# Shaping an antibody around a thioredoxin-like fold

A tyrosine on one of the target's helices lay among several side chains of an antibody's heavy chain, and that is where we begin. The target was a thioredoxin-like fold domain-containing protein from Caldilinea aerophila, and the binder was an Fv, numbered sequentially along each chain. All structures and binding effects here were model predictions, and experiments might disagree.

Target: MKQAAPLQLKVYVTPHCFNCDYAMEIAETVRRRYPHVAVQVIDLSDPQEPRPEIVFATPTYLLNGCVWSLGNPSQQQIEKTFGRVAEHSS

Starting Fv: VH: EVQLQQSGAELVKPGSSVKISCKTSGDTITNPIINWVKQSHGKSLEWIGNILFDTGLTRYNQKFKGKATLTVDKSSSTAYIQLNSLTSEDSAVYYCARVNEIPSFGIPNGFEYWGQGTTLTVSS VL: DIVMTQSPASLSASVGDTVTITCRASEFISNSLTWYQQKQGGSPQLLVYAVSNLADAVPSRFSGSGSGTQFSLKINRLQPEDFGTYYCQHYDKGTLAFGGGTKLEIK

Computed backbone of the complex, before any changes:
């Protein structure tokens, strides 16, 4: 069952990461289409940003602290995860 | 294993258009980025642009805006480059390429997978 | 735009020689510098990434080095299978620049 709690999506990136090219755009797409999801892009080259030990590659998408996607997610994965919150209305 | 299979050689007339395909297989990553590279005789490799496979989002080298259009067909796992208003300067070998699935943390990666190339000849 | 300049443009060397190919950037760049080998009739193949990391199955006689604006690829004890063209590449913020290439001929 889908949770009713607030969703926090953290997108971890590094500079010069080919697969990170689109991470900003994907994050903005999720932010725009699913306003109930708090989306944050975190650049690990910033020394003020601690790296979670479960983040060993970039881009890595954490949903509420758990690995949700290694690499960029598909549209189907995005819709399956975030589209169902509207259906449950709790 | 990741494989990139390109369409065959093309011989075309100036002013026409051409569409080159790059079929991907063996990919375990859900949303890879496909890059396109031009190699002219007597010239270096030139990056044309790339496309995010699942969504069709694109980035282009400014030099190729208006010349090249990148698209994908998710159902056939195929990426395309269309080249318009062809001139003899477009005669080249065109490659599709992509990086390894997920680069090691903090270590950027290059293009590990390349298609075999498609030779385009624009004859006057 | 950052221009990558390779030198020499071509090089003739004998089997067993040690050769060095250079790549210079028009300004200071990050360590996202890559080397490719292209044999005649083939596609480019990844050789070295992130300045000094050898790609899978690349012999240890290849080594990459450099920083800032100057980078090098060194090939020790040159073998017949090493001839071809070598390209450097820099990636920055979604764009790529390739060097002009160095053709290595074995004589």

That tyrosine was target Tyr22. Each variant was compared with its parent, the best design up to that point.

## Heavy Asp54Glu/Thr55Asp/Thr58Gly

Heavy Asp54 touched target Ser74 and hydrogen-bonded to the Gln75 backbone, Thr55 lay against Gln75, and Thr58 grazed Tyr22. The variant was predicted to associate less readily than the parent. No reliable pose emerged, so contacts could not explain why.

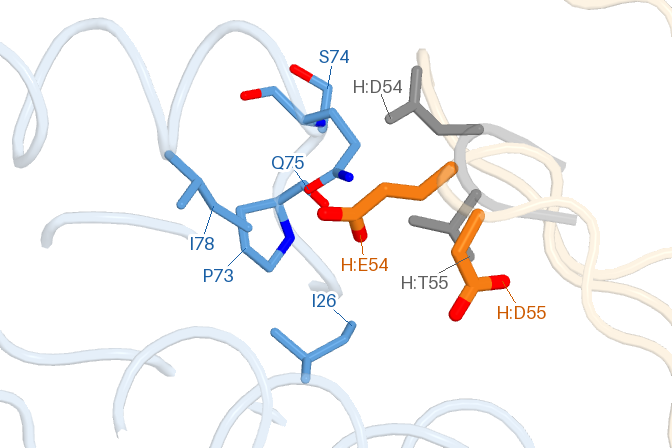
Heavy Asp54Glu/Thr55Asp overlaid on the parent's pose near target Ser74 and Gln75, with old side chains gray, new ones orange and target residues blue. The close-ups each come from a single predicted structure, whose polar contacts are dashed; the text follows the consensus of the predictions, so the two can differ.

## Heavy Leu52Tyr and light Tyr91Leu/Leu96Ile

Heavy Leu52 rested on target Tyr22 and Ile26. Light Tyr91 touched target His16 and Phe18 and hydrogen-bonded to Asp21, while light Leu96 met Phe18. These mutations greatly weakened predicted binding. The pose became uncertain; crowding at heavy 52 or losing the light-chain hydroxyl may have contributed.

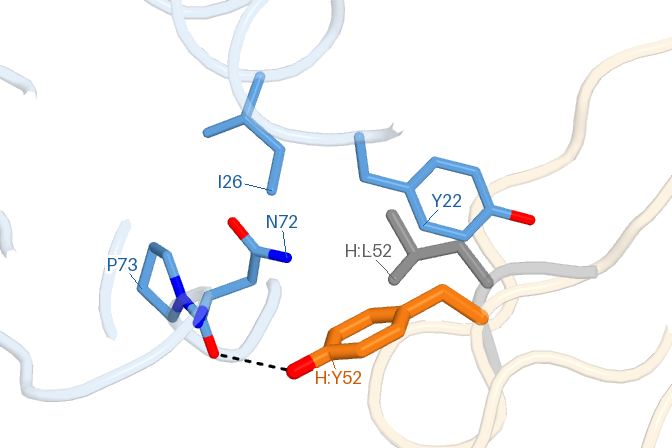
Heavy Leu52Tyr beside target Tyr22 and Ile26.

## Heavy Asp54Asn and light Asp92Arg/Gly94Ile

Heavy Asp54 held target Ser74 and Gln75, while light Asp92 and Gly94 brushed target His16 and Asp21, respectively. Modelled binding persisted about unchanged, so the parent stayed. Asn54 bonded to Gln75 backbone to backbone, Ile94 reached Asp21, and Arg92 found no steady partner. The charge at heavy 54 seemed dispensable.

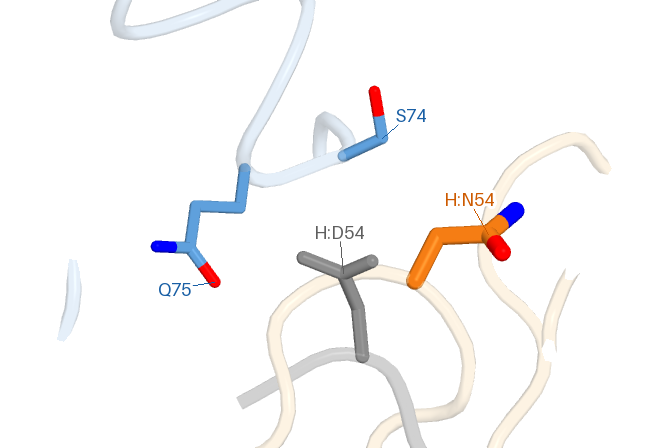
Heavy Asp54Asn beside target Ser74 and Gln75.

## Heavy Leu57Phe/Pro103Tyr/Phe105Ile

Heavy Leu57 lay on target Tyr22 and Glu25, and Pro103 skimmed Asn19, Ala57 and Thr58. Heavy Phe105 touched target Leu44, Arg51 and Phe56 through Thr58, with a backbone bond to Phe56. Swapping in all three gave a stronger predicted binder, which became the parent.

Phe57 kept the leucine's contacts, and Ile105 traded Arg51 for Val55. Tyr103 reached target Cys17 and Phe18 and formed a backbone bond with Thr58. Unlike proline, tyrosine has a backbone NH to donate, which may have helped anchor CDR-H3, though no mutation was tested alone.

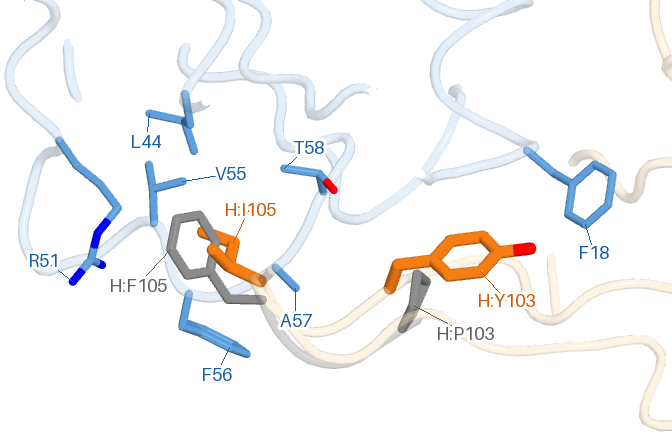
Heavy Pro103Tyr/Phe105Ile among target Phe18, Leu44 and Val55 through Thr58.

## Heavy Leu52Met and light Ser32Gln

Heavy Leu52 contacted target Tyr22 and Ile26, and light Ser32 only grazed His16. This variant was expected to associate less readily. Met52 traded Ile26 for Asn72, and Gln32 met His16 while heavy Pro108 lost it. Either rearrangement could have been costly.

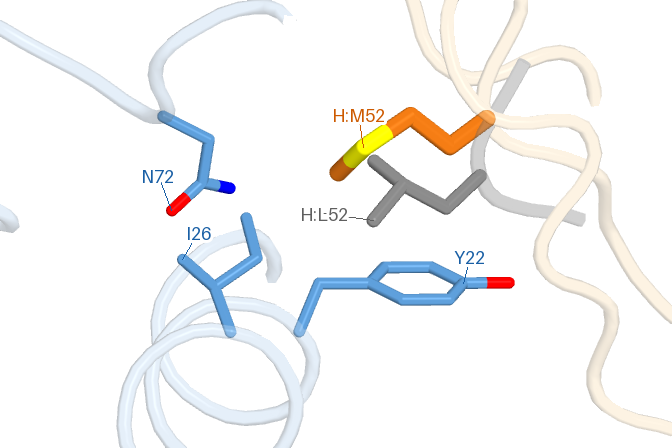
Heavy Leu52Met near target Tyr22, Ile26 and Asn72.

## Heavy Arg59Ser and light Gly94Thr

Heavy Arg59 touched target Asp21 and Tyr22 and formed a salt bridge with Glu25; light Gly94 brushed Asp21. The pair left predicted binding essentially unchanged and was not kept. Ser59 retained only a backbone-mediated bond with Tyr22, and Thr94 made no lasting contact. The salt bridge apparently added little, perhaps because water competed for its charges.

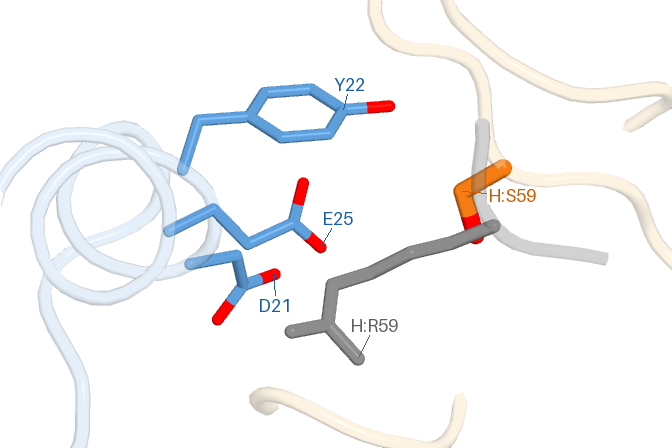
Heavy Arg59Ser facing target Asp21, Tyr22 and Glu25.

## Heavy Asn50His/Leu52Met

Heavy Asn50 hydrogen-bonded to target Tyr22, which Leu52 also touched. Relative to the parent, computed binding deteriorated. His50 preserved the bonds, and Met52 kept Ile26 this time, but heavy Arg59 lost Tyr22 and heavy Ile105 lost Leu44. The bulkier histidine or more flexible methionine may have disturbed the fit.

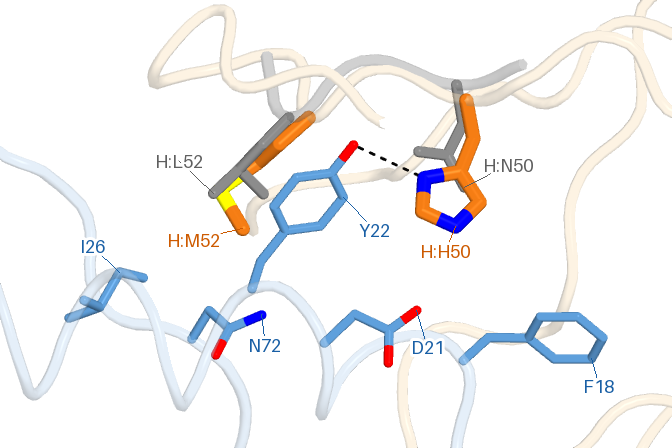
Heavy Asn50His/Leu52Met around target Tyr22 and Ile26.

## Heavy Tyr103Ile/Ile105Phe

Heavy Tyr103 and Ile105 made backbone bonds with target Thr58 and Phe56, alongside their packing. With these swaps, the Fv ended up a weaker predicted binder. Ile103 merely skimmed Ala57. Phe105 packed widely, reaching Thr14 and Arg51, but both backbone bonds disappeared, suggesting that broad contact could not replace them.

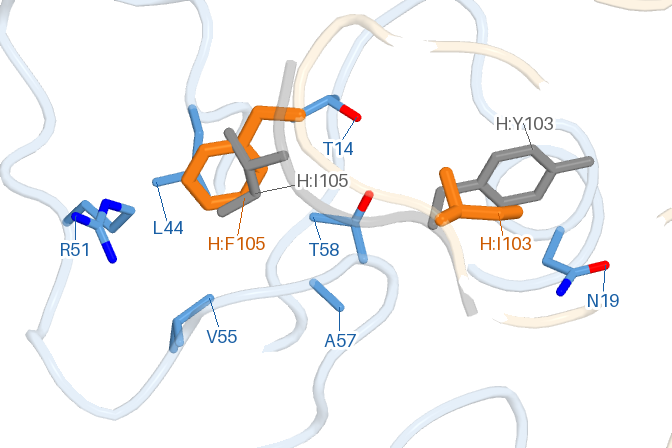
Heavy Tyr103Ile/Ile105Phe near target Thr14, Arg51, Ala57 and Thr58.

## Heavy Leu52Ala and light Tyr91Gly

Heavy Leu52 covered target Tyr22 and Ile26, while light Tyr91 engaged Phe18 and Asp21. The variant was predicted to associate far less readily. It had no dependable pose, plausibly because trimming both side chains removed packing in two places.

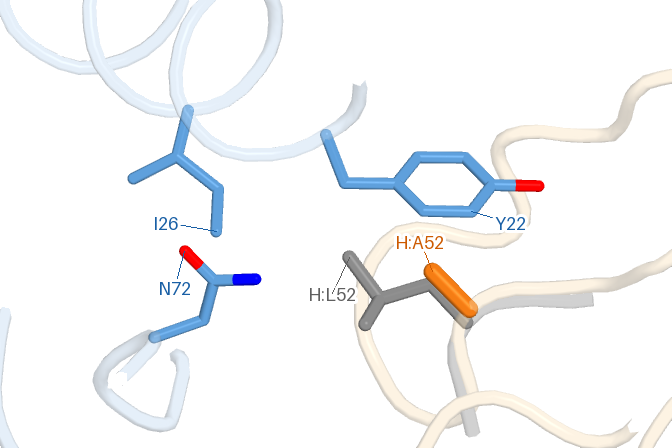
Heavy Leu52Ala overlaid on the parent's pose beside target Tyr22 and Ile26.

## Heavy Tyr103Pro/Ile105Pro

Heavy Tyr103 packed against target Cys17 and Phe18, and Ile105 against Leu44 and Val55 through Thr58. The prolines weakened modelled binding. Pro103 made only glancing contact, and Pro105 kept just Phe56 through Thr58. Both backbone bonds vanished, consistent with proline's missing NH and restricted geometry.

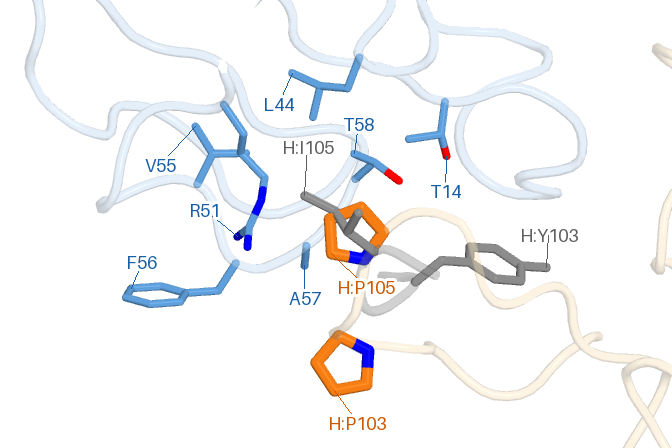
Heavy Tyr103Pro/Ile105Pro alongside target Val55 through Thr58.

## Heavy Ile107Leu and light Tyr91Phe

Heavy Ile107 had no steady partner, whereas light Tyr91 touched target Phe18 and hydrogen-bonded to Asp21. Predicted binding deteriorated. Leu107 stayed uninvolved, and Phe91 packed against His16 and Phe18 but could not bond to Asp21. The missing hydroxyl was the likelier cause.

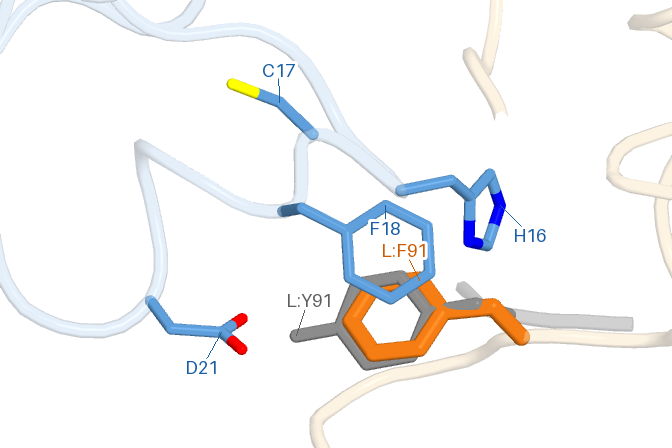
Light Tyr91Phe near target His16, Phe18 and Asp21.

## Heavy Phe57Arg/Ile102Asp

Heavy Phe57 lay across target Tyr22 and Glu25, and heavy Ile102 touched target Leu70. Swapping these gave a weaker binder in the model. Arg57 gained a salt bridge with Glu25, but Asp102 lost Leu70 and heavy Leu52 lost Ile26. The new charge pair apparently could not repay the lost hydrophobic packing.

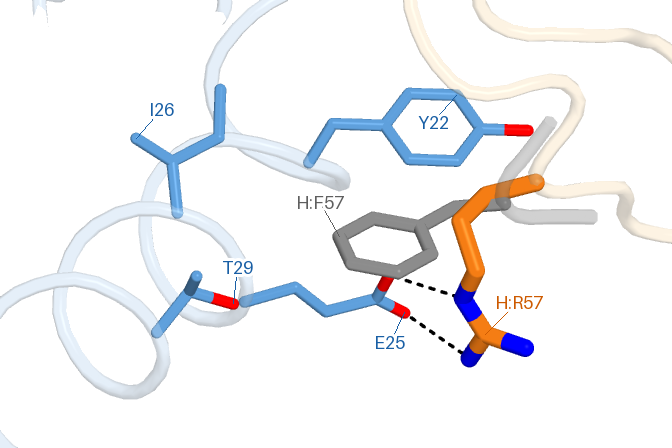
Heavy Phe57Arg beside target Tyr22 and Glu25.

## Heavy Gly106Pro and light Asp92Gly

Heavy Gly106 had no regular target contact, and light Asp92 grazed target Pro15 and His16. The variant was expected to associate less readily. Neither new residue held the target, and heavy Ile105 lost Leu44, perhaps because the neighboring proline constrained the loop.

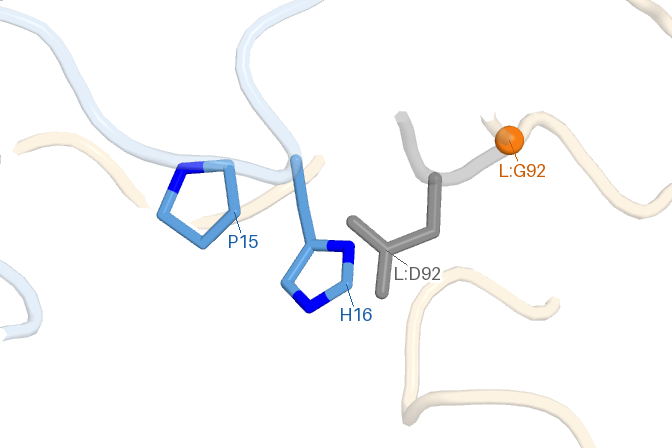
Light Asp92Gly near target Pro15 and His16.

## Heavy Phe57His/Ile105Gln

Heavy Phe57 met target Tyr22 and Glu25, while Ile105 nestled among Leu44, Val55 and Phe56. These mutations sharply weakened predicted binding. No trustworthy pose remained, but both had put polar groups where nonpolar side chains had packed, a plausible penalty.

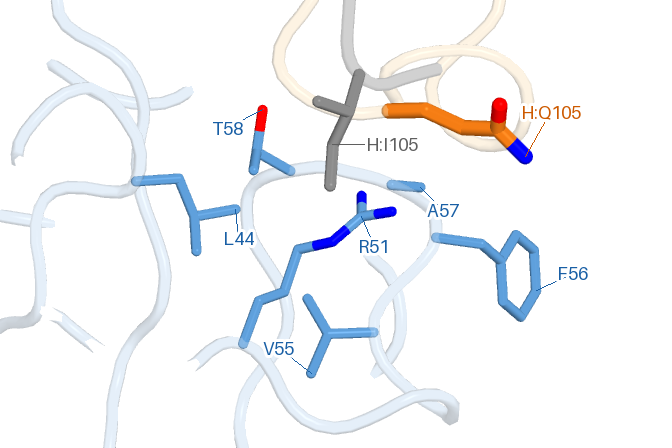
Heavy Ile105Gln near target Leu44, Val55 and Phe56.

## Heavy Thr55Ser/Arg59Phe

Heavy Thr55 touched target Gln75, and Arg59 spanned Asp21, Tyr22 and Glu25. Computed binding deteriorated greatly, leaving no credible pose. Since serine had been tolerated at heavy 59, losing arginine seemed an insufficient explanation. A rigid ring beside acidic residues, or the smaller side chain at 55, may have been responsible.

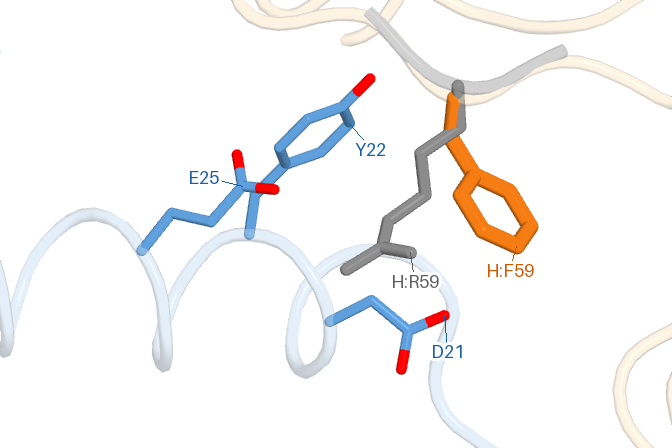
Heavy Arg59Phe overlaid on the parent's pose near target Asp21, Tyr22 and Glu25.

## Heavy Asn31Asp/Thr55Phe

Heavy Asn31 hydrogen-bonded to the backbone of target Pro73, and Thr55 touched only Gln75. With both swapped, the Fv ended up a much stronger predicted binder and became the parent.

Phe55 spread across target Ile26, Thr29, Gln75 and Ile78, while Asp31 packed against Asn72 and bonded to it backbone to backbone. Heavy Thr30 also gained Gly71, and light Tyr91 regained His16. The ring probably buried a largely nonpolar patch beyond threonine's reach, although the two mutations were never separated.

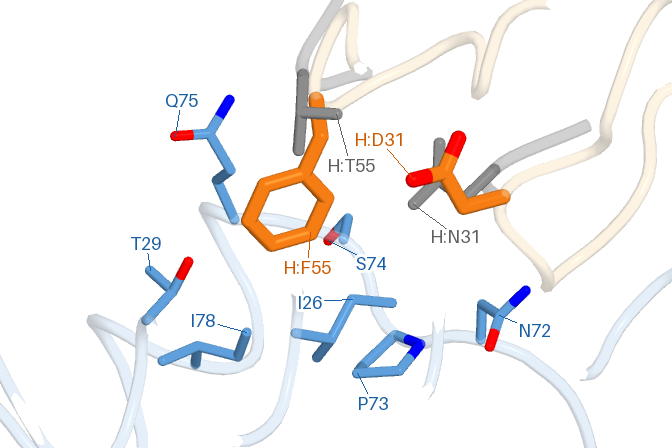
Heavy Asn31Asp/Thr55Phe among target Ile26, Thr29, Asn72, Gln75 and Ile78.

## Heavy Val99Leu/Asn100Phe

Heavy Val99 touched target Phe18, and Asn100 made a backbone-mediated bond with Asn19. The variant was predicted to associate about as readily as the parent, which stayed. Leu99 and Phe100 made the same contacts, so the extra bulk apparently found nothing more to grip.

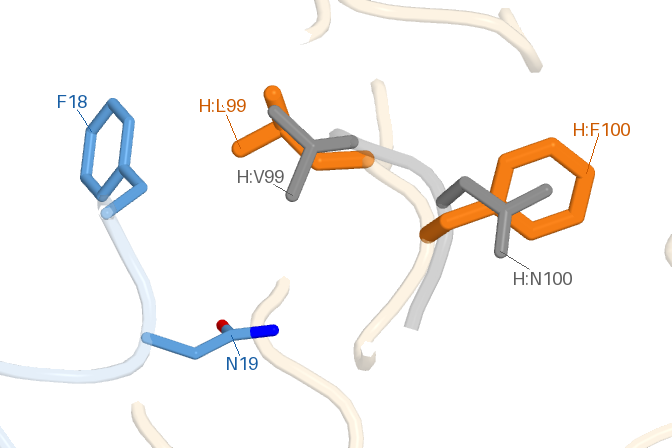
Heavy Val99Leu/Asn100Phe beside target Phe18 and Asn19.

## The resulting Fv and its target

The best design carried heavy Asn31Asp/Thr55Phe/Leu57Phe/Pro103Tyr/Phe105Ile, with the light chain unchanged. It was predicted to bind far better than the start, with moderate confidence in its interface.

Final Fv: VH: EVQLQQSGAELVKPGSSVKISCKTSGDTITDPIINWVKQSHGKSLEWIGNILFDFGFTRYNQKFKGKATLTVDKSSSTAYIQLNSLTSEDSAVYYCARVNEIYSIGIPNGFEYWGQGTTLTVSS VL: DIVMTQSPASLSASVGDTVTITCRASEFISNSLTWYQQKQGGSPQLLVYAVSNLADAVPSRFSGSGSGTQFSLKINRLQPEDFGTYYCQHYDKGTLAFGGGTKLEIK

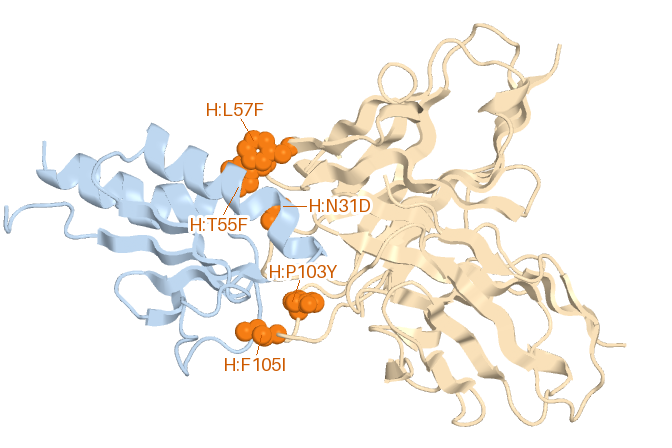
The final complex, with the target pale blue, the binder pale orange and mutated side chains as orange spheres.

So what did this target want? With the caution that mutations always came in groups, the predictions favored nonpolar cover for its helices: leucine at heavy 52 and phenylalanine at heavy 57 around target Tyr22, and phenylalanine at heavy 55 over Ile26, Thr29 and Ile78. They also favored backbone pairing, with heavy Tyr103 and Ile105 along target Thr58 and Phe56, and heavy Asp31 against Asn72. Among polar contacts, they favored keeping heavy Asn50 on target Tyr22 and the light Tyr91 hydroxyl on Asp21.

Salt bridges to target Glu25 appeared to offer little. The predictions argued against prolines at heavy 103, 105 and 106, polar replacements at heavy 57, 102 and 105, a ring at heavy 59, and resizing heavy Leu52 or light Tyr91.